# Nanobody design against a Burkholderiales pilus assembly protein

The target is a pilus assembly protein from Burkholderiales.

Target sequence: MLALISLTAMAVMRAAQGVDSVASGMRIQLQAQQAAELALRWCERQLLQPNPAVTVHEPPDTGAIWERFDAWSGSMVLAATVPVELLSGAALPAYLPQCLAERRVLPGGGEVVDVTARGFSQNYQPDGLGRTRLGAAAWSQSTVLLAPIEP

Starting nanobody, numbered sequentially along its chain: QVQLVESGGGLVQAGGSLRLACIASGRTFSRYTMAWFRQAPGKEREFVAAIGSLYGSTYYGESVKGRFTISRDNAKNTVYLQMNRLKPEDTAVYFCAAARPFSEYLDDPEEYDFWGQGTQVTVSS

Modelled complex:
């Protein structure tokens, strides 16, 4: 009786582990995407505030700031983090969602703000090269049209 | 468009030090992420170090962390690799690379648009 029960349990456990691994991978990716979207929406709302927590940056030369990886990581980070008060859940993640807002002039002289956000799964761990060691990272970007800015 | 020229390679005894330089020509050096890669005979190109364009944040491959230091001087359009406590396994052709990569994949050669011709570093036992 015990031997038959043990064989049945092992087969079920192996199948369950395979399904759990796939489901966990999808859940982790969804977590990162949802965190990125949260940061994106928070940053967009900050652009409408009289006293925003997010600065609209001017690129220091040609090229966008969001393309420069040390705006997002390292000892000095330009990207803002979402206030922890906006996060729900049982545990605070090690890597809070980030966003960056920067000005861009369109052909023809109009101005827009590019908002870029990065989110992470709760178990996210990068290596020193910026590759994902564990968990997931996700990106989201939008462009907000500002009202014409007086010269 | 940027052209990269490496210098400072050579033969050195194990435990010694060597400093590589990569001089960039062309416009807007200051906006490029700069990196060093190396390739030993019969091996894949290996990421060594990168330095960012905004704050000069540095990143290192695990095999060189603590021994190598990357730095940049935007006024001289130059990136440096200081190599200390050299080992025979550091023997390789060292390449300077430049890109404006966005991503967490600093070790991916596909993220780099411009490459130098390489300089040989040989570490003897």
């Amino acid at each position: 009786m015990l031997a038959l029960i043990s064989l049945t349990a092992m087969a079920v456990m192996r199948a369950a582990q395979g399904v759990d691994s796939v489901a966990s991978g999808m859940r982790i990716q969804l977590q990162a995407q949802q965190a990125a979207e949260l940061a994106l929406r928070w940053c967009e709302r900050q652009l409408l505030q009289p006293n925003p927590a997010v600065t609209v940056h001017e690129p220091p030369d040609t090229g966008a700031i969001w393309e420069r990886f040390d705006a997002w990581s390292g000892s000095m980070v330009l990207a803002a983090t979402v206030p922890v008060e906006l996060l729900s859940g049982a545990a605070l993640p090690a890597y809070l969602p980030q966003c960056l807002a920067e000005r861009r002039v369109l052909p023809g002289g109009g101005e827009v703000v590019d908002v870029t956000a990065r989110g992470f799964s709760q178990n996210y761990q990068p290596d020193g090269l910026g590759r994902t060691r564990l968990g997931a990272a996700a990106w989201s970007q939008s462009t907000v049209l500002l009202a014409p800015i007086e010269p | 468009q940027v052209q990269l020229v490496e210098s400072g390679g050579g033969l050195v005894q194990a435990g010694g030090s060597l400093r590589l330089a990569c001089i960039a020509s062309g416009r807007t050096f200051s906006r490029y992420t700069m990196a060093w890669f190396r390739q030993a005979p019969g091996k894949e190109r290996e990421f060594v170090a990168a330095i960012g364009s905004l704050y000069g944040s540095t990143y290192y491959g695990e095999s060189v962390k603590g021994r190598f230091t990357i730095s940049r001087d935007n006024a001289k359009n130059t990136v440096y690799l200081q190599m200390n406590r050299l080992k025979p396994e550091d023997t390789a052709v060292y390449f300077c690379a430049a890109a404006r990569p966005f991503s967490e994949y600093l070790d991916d050669p596909e993220e780099y648009d411009f490459w130098g011709q390489g300089t040989q570093v040989t570490v003897s036992s």

All structures and effects on binding described here are computed predictions, and none has been measured.

## CDR3 and its neighbouring loops

The first design combines Glu104Lys and Leu106Val in CDR3 and ranks lower than the reference, the best design so far, which here is the starting nanobody. In the reference, Glu104 lies at the edge of contact with target Arg118 and Arg131, while Leu106 grazes target Phe69 and Leu129. The variant has no reliable pose. A lysine near arginines could be repelled, and valine has less reach than leucine, but the effects cannot be separated.

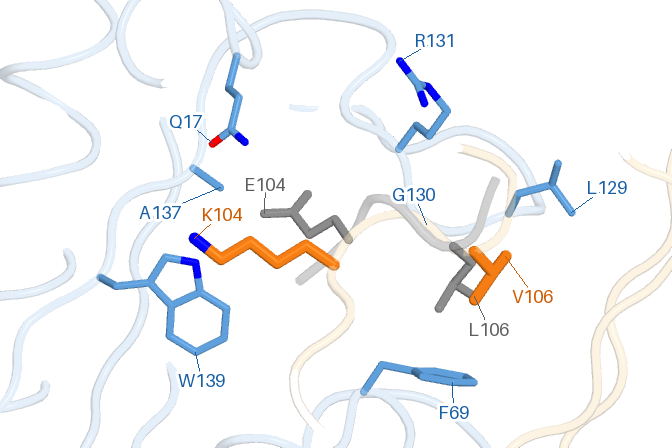
Glu104Lys and Leu106Val near target Phe69, Leu129, Arg131 and Trp139, with old side chains in gray, new ones in orange and target residues in blue. These views use one predicted model apiece and draw its polar contacts as dashes; the text counts only contacts that most of the models share.

With Arg31Asn in CDR1 and Ser57Arg in CDR2, the design ranks lower. Arg31 originally rests against target Gly63, and Ser57 lies against target Asp70, to which its backbone hydrogen-bonds. Arginine might seem a natural partner for that aspartate, but its bulk could disturb so close an approach. The new pose is uncertain, and either replacement may be responsible.

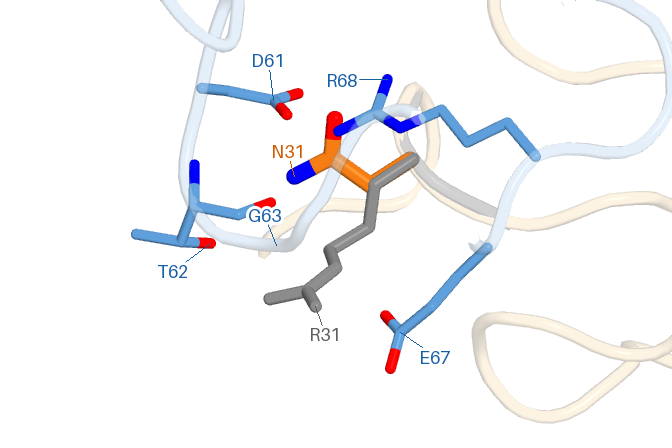
Arg31Asn, laid onto the reference pose, near target Asp61, Gly63 and Arg68.

Pairing Leu54Ile in CDR2 with Pro101Gly in CDR3 gives a lower-ranking design, whose position on the target is unresolved. In the reference, Leu54 nestles among target Pro60, Arg68, Ala71 and Leu78, and Pro101 just brushes target Glu67. Isoleucine branches closer to the backbone and may fit this patch poorly, while glycine may loosen CDR3.

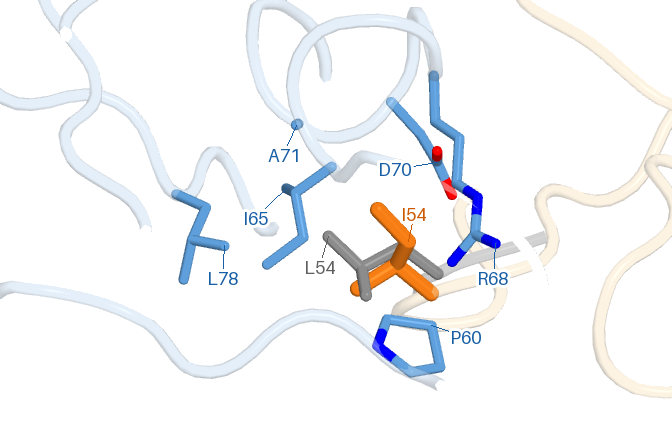
Leu54Ile among target Pro60, Arg68, Ala71 and Leu78.

## Around target Asp61, Phe69 and Arg131

Asp107Glu, alone in CDR3, ranks lower and leaves no dependable model of the complex. Asp107 forms a salt bridge with target Arg131 and lies against target Leu129. Glutamate keeps the charge but adds a methylene group, so the result suggests that the placement of the charge matters here.

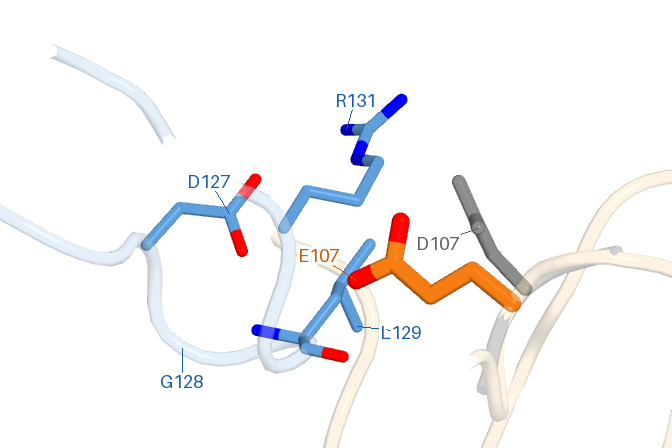
Asp107Glu, laid onto the reference pose, beside target Asp127, Leu129 and Arg131.

The design carrying Arg31Leu and Leu106Ile ranks below the reference. It exchanges the arginine beside target Gly63 for a hydrophobic group in largely polar surroundings, and reshapes the side chain near target Phe69 and Leu129. Either could be unfavorable, and no trustworthy pose is available to distinguish them.

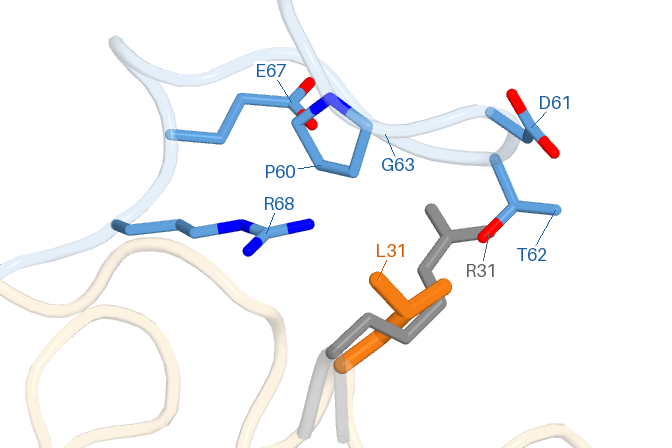
Arg31Leu near target Asp61, Gly63, Glu67 and Arg68.

Gly52Tyr in CDR2, together with Phe102His in CDR3, ranks lower, with no settled binding arrangement. Gly52 sits just within reach of target Asp70, where a tyrosine ring may lack room. Phe102 lies against target Trp66 and Trp139, which may be poorer partners for the more polar histidine.

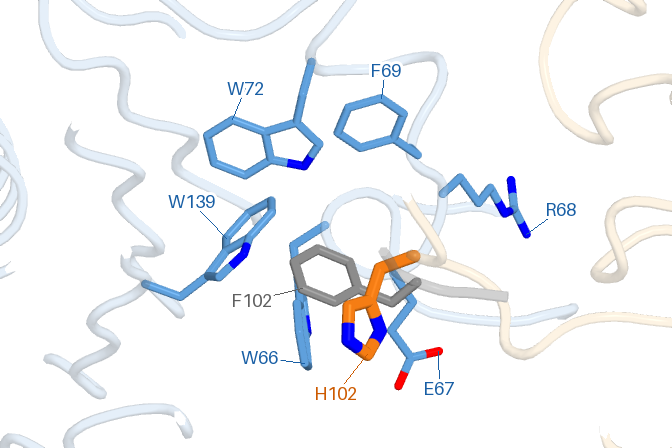
Phe102His near target Trp66, Phe69 and Trp139.

The single CDR2 replacement Tyr59Arg moves the design lower in rank. Tyr59 makes only glancing contact with target Phe69, Asp70, Ser73 and Gly128. The arginine variant cannot be placed with confidence, but a flexible, charged chain is plausibly a poor substitute for a flat ring beside target Phe69.

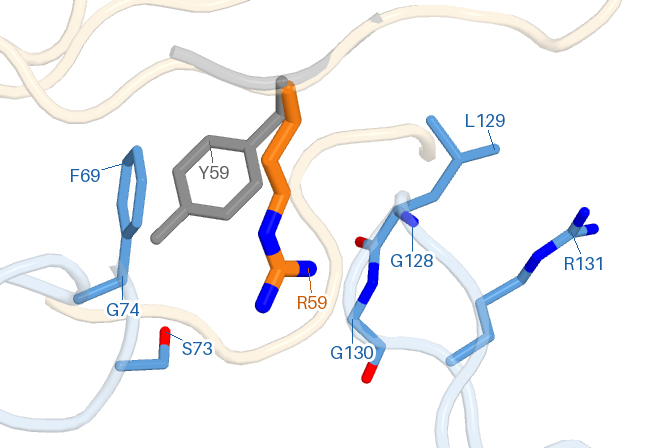
Tyr59Arg, laid onto the reference pose, near target Phe69, Ser73, Gly128 and Leu129.

Tyr59Val with Asp107Thr ranks lower too. Valine removes the ring near target Phe69, and threonine cannot supply the charge for the salt bridge to target Arg131. Both losses may contribute, although the model offers no firm pose in which to examine them.

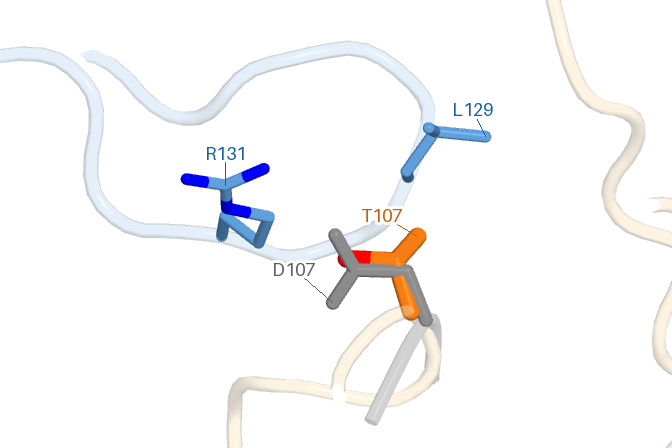
Asp107Thr beside target Leu129 and Arg131.

A design with Ser30His in CDR1 and Leu106Trp in CDR3 ranks lower and has no clear placement. In the reference, Ser30 hydrogen-bonds to target Asp61, and Leu106 skims target Phe69 and Leu129. Both replacements introduce larger rings, so crowding at either site is a possible cause.

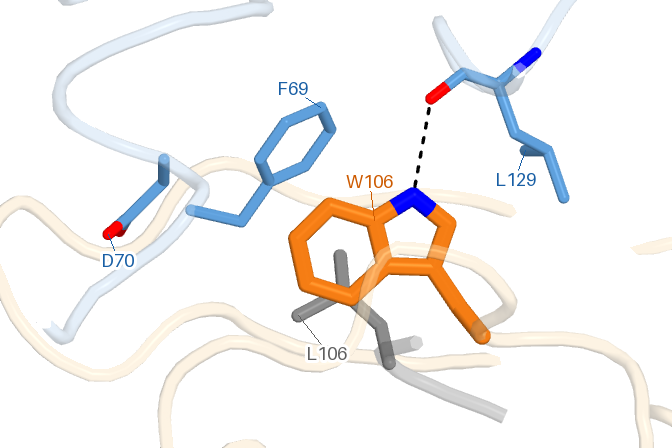
Leu106Trp near target Phe69, Asp70 and Leu129.

## Binder positions 31 and 106

Arg31Ser on its own ranks higher, and this design becomes the reference. The arginine's packing on target Gly63 gives way to faint contact between serine and target Asp61 and Arg68. These slight contacts do not explain the gain, though removing a long, positive side chain near target Arg68 may let the loop settle more comfortably. Asparagine and leucine also removed that charge, but each came with a second replacement, so their own effects are unknown.

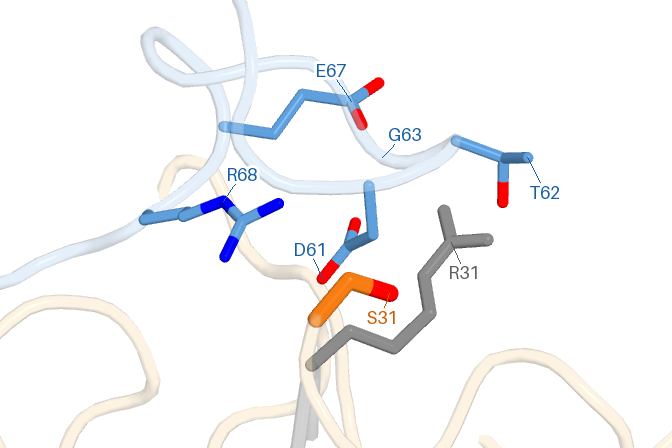
Arg31Ser near target Asp61, Gly63 and Arg68.

Leu106Phe, added to the Ser31 design, ranks far lower. In this reference, Leu106 packs against target Phe69 and Leu129 and shares a backbone-to-backbone hydrogen bond with the latter. With phenylalanine, the pose is no longer credible. A rigid ring may prevent the two backbones from meeting. A need for leucine's particular shape would also fit the paired designs containing valine, isoleucine and tryptophan.

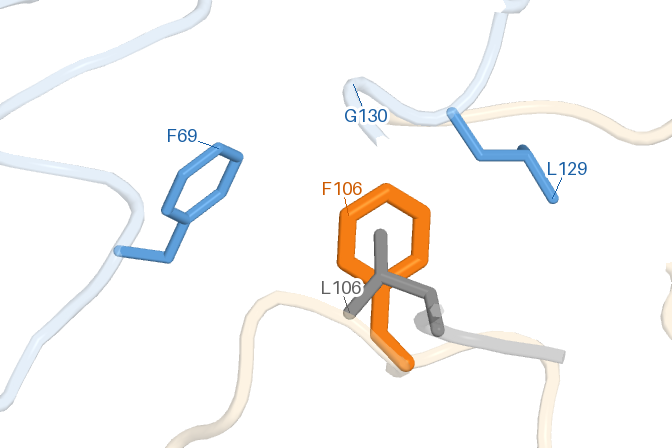
Leu106Phe beside target Phe69, Leu129 and Gly130.

## The hydrophobic side chains of CDR2 and CDR3

Combining Tyr55Phe in CDR2 with Phe102Leu in CDR3 produces a design that ranks higher, and both replacements are carried forward. Phe55 keeps the tyrosine's backbone hydrogen bond to target Asp70 and its packing on target Met76, Val77 and Leu78, and now also leans on Asp70. Leu102 meets the same target tryptophans, Trp66 and Trp139, as phenylalanine did. This comparison alone cannot say which replacement helps.

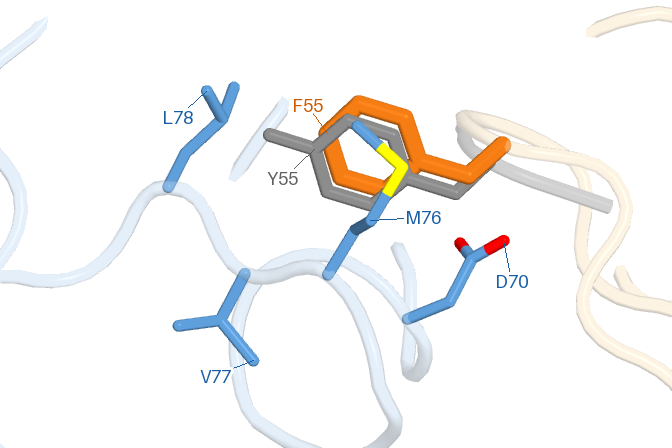
Tyr55Phe beside target Asp70, Met76, Val77 and Leu78.

Phe55Tyr, which restores the hydroxyl while keeping Leu102, ranks about the same, so the reference retains Phe55. Tyrosine gives up the packing on target Asp70 but preserves the other contacts. The two rings thus appear interchangeable, which points to Phe102Leu as the source of the preceding gain. Leucine may fit the target tryptophans more easily while staying nonpolar, unlike histidine, although its unchanged partners cannot confirm this.

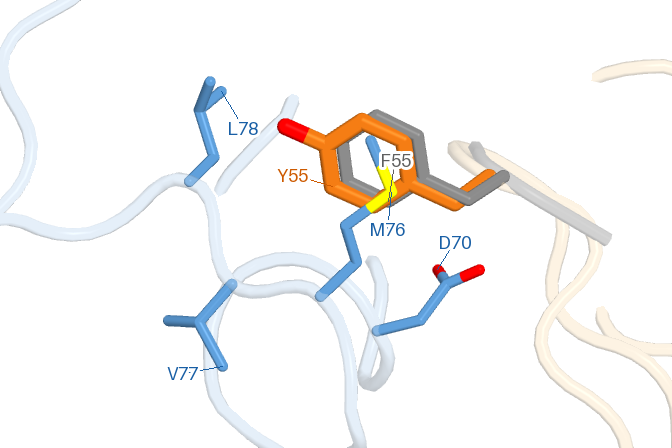
Phe55Tyr beside target Asp70, Met76, Val77 and Leu78.

With Leu54Asn and Tyr59Thr, both in CDR2, the design ranks far lower and lacks a convincing pose. In the reference, Leu54 packs among target Pro60, Arg68, Asp70, Ala71 and Leu78, and Tyr59 now rests on target Phe69 and Leu129. Polar asparagine and short threonine would each cover less nonpolar surface, and either or both may account for the drop.

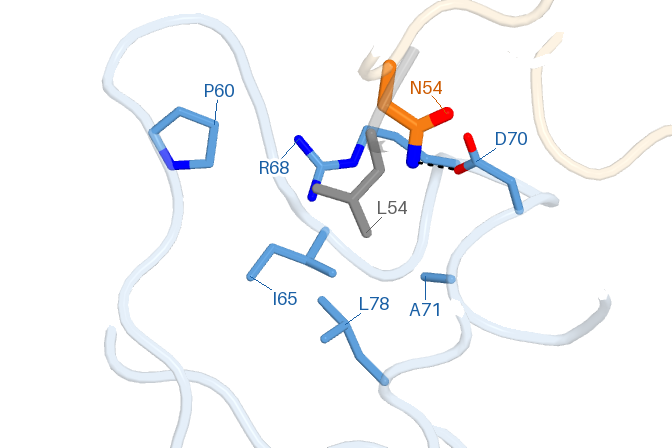
Leu54Asn among target Pro60, Arg68, Asp70, Ala71 and Leu78.

## CDR1 and the flanks of CDR2

Ser30Tyr alone ranks far below the reference, and its binding geometry is undetermined. Serine hydrogen-bonds to target Asp61 through a hydroxyl close to the backbone, whereas tyrosine holds its hydroxyl at the far end of a ring. This result, consistent with the earlier histidine design, suggests that the site needs a small hydrogen-bond donor.

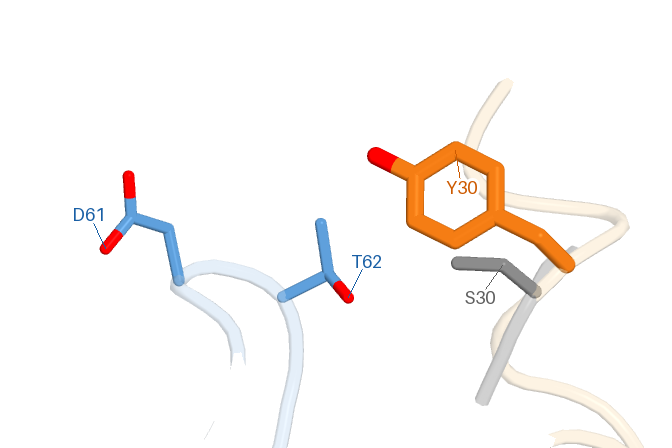
Ser30Tyr beside target Asp61 and Thr62.

The pair Ser31Asp and Leu54His ranks far lower, again without a reliable pose. Ser31 lightly touches target Asp61, Gly63 and Arg68, so an aspartate there could be repelled by target Asp61. Histidine puts a polar ring into the patch that Leu54 fills beside target Ala71 and Leu78. Neither explanation is tested separately.

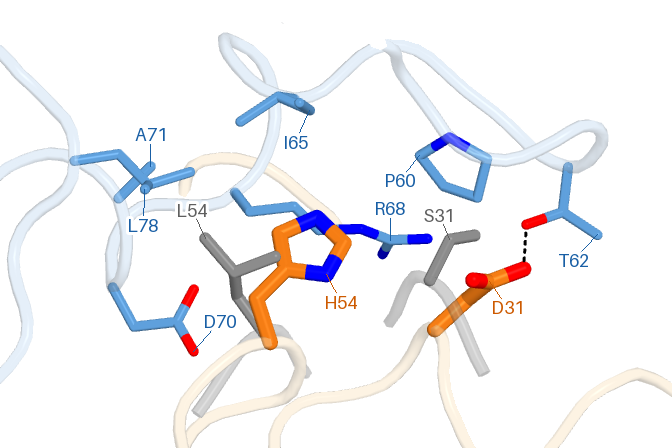
Leu54His and Ser31Asp, shown with target Pro60, Thr62, Arg68, Asp70, Ala71 and Leu78.

Ser57Thr with Tyr59Trp, both in CDR2, ranks higher and takes over as the reference. Thr57 keeps serine's packing on target Asp70 and recovers a backbone hydrogen bond to it that the previous reference lacked. Trp59 retains target Phe69 and Leu129 as partners and extends to Asp70. Nearby, binder Ser53 gains a backbone hydrogen bond to target Arg68, while binder Phe55 loses its packing on target Asp70. Threonine may steady the loop and the broader ring may cover more surface, but the credit belongs to the pair.

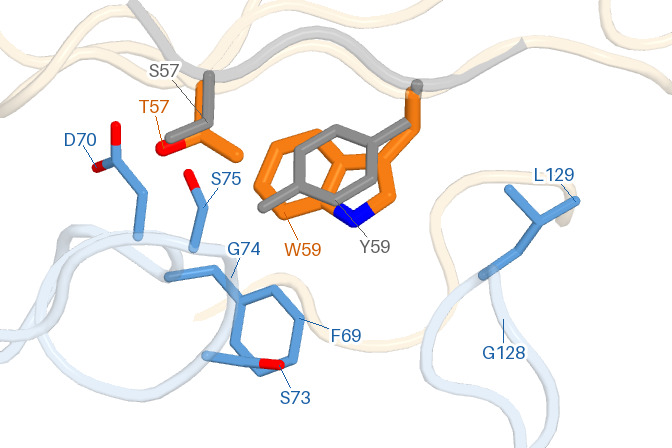
Tyr59Trp and Ser57Thr near target Phe69, Asp70, Ser73 and Leu129.

## The assembled interface

The best design overall carries Arg31Ser, Tyr55Phe, Ser57Thr, Tyr59Trp and Phe102Leu. It ranks far higher than the starting nanobody, and its predicted interface is moderately confident.

Final sequence: QVQLVESGGGLVQAGGSLRLACIASGRTFSSYTMAWFRQAPGKEREFVAAIGSLFGTTWYGESVKGRFTISRDNAKNTVYLQMNRLKPEDTAVYFCAAARPLSEYLDDPEEYDFWGQGTQVTVSS

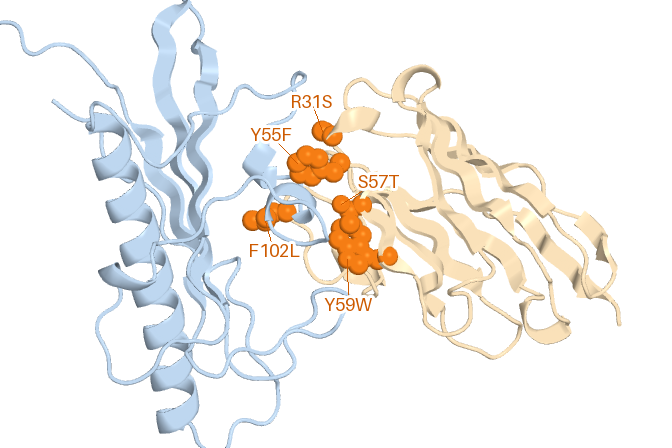
The final complex, with the target in pale blue, the binder in pale orange and the side chains that differ from the start as orange spheres.

## What the predictions favor against this target

The modelled interface centres on target Asp70, a helix residue that receives backbone hydrogen bonds from binder residues 53 to 57. The predictions favor keeping this stretch of CDR2 compact, with glycine at 52 and threonine or serine at 57. Leucine at 54 and either phenylalanine or tyrosine at 55 cover the adjoining nonpolar surface around target Leu78. The preference for Gly52 and Leu54 rests only on paired replacements.

Target Phe69 and Leu129 favor an aromatic ring at binder position 59, tryptophan in the best design, and leucine at 106. Binder framework residue Phe47 also packs on target Leu129. Against target Trp66 and Trp139, leucine at 102 is preferred to phenylalanine.

CDR3 supplies acidic partners for the target's arginines. In the final model, binder Glu104 forms salt bridges with target Arg14 and Arg118, binder Glu111 with Arg14, and binder Asp107 with Arg131. Binder Tyr105 adds hydrogen bonds to target Thr132. In CDR1, the predictions favor small serines at 30 and 31, near target Asp61.

The clearest things to avoid, each tested alone, are tyrosine at 30, phenylalanine at 106, arginine at 59 and glutamate at 107. Paired designs also caution against polar residues at 54, short side chains at 59 and a positive charge at 104. Even replacements that preserve charge or hydrophobicity can weaken predicted binding here, which suggests that side-chain length and shape need equal attention.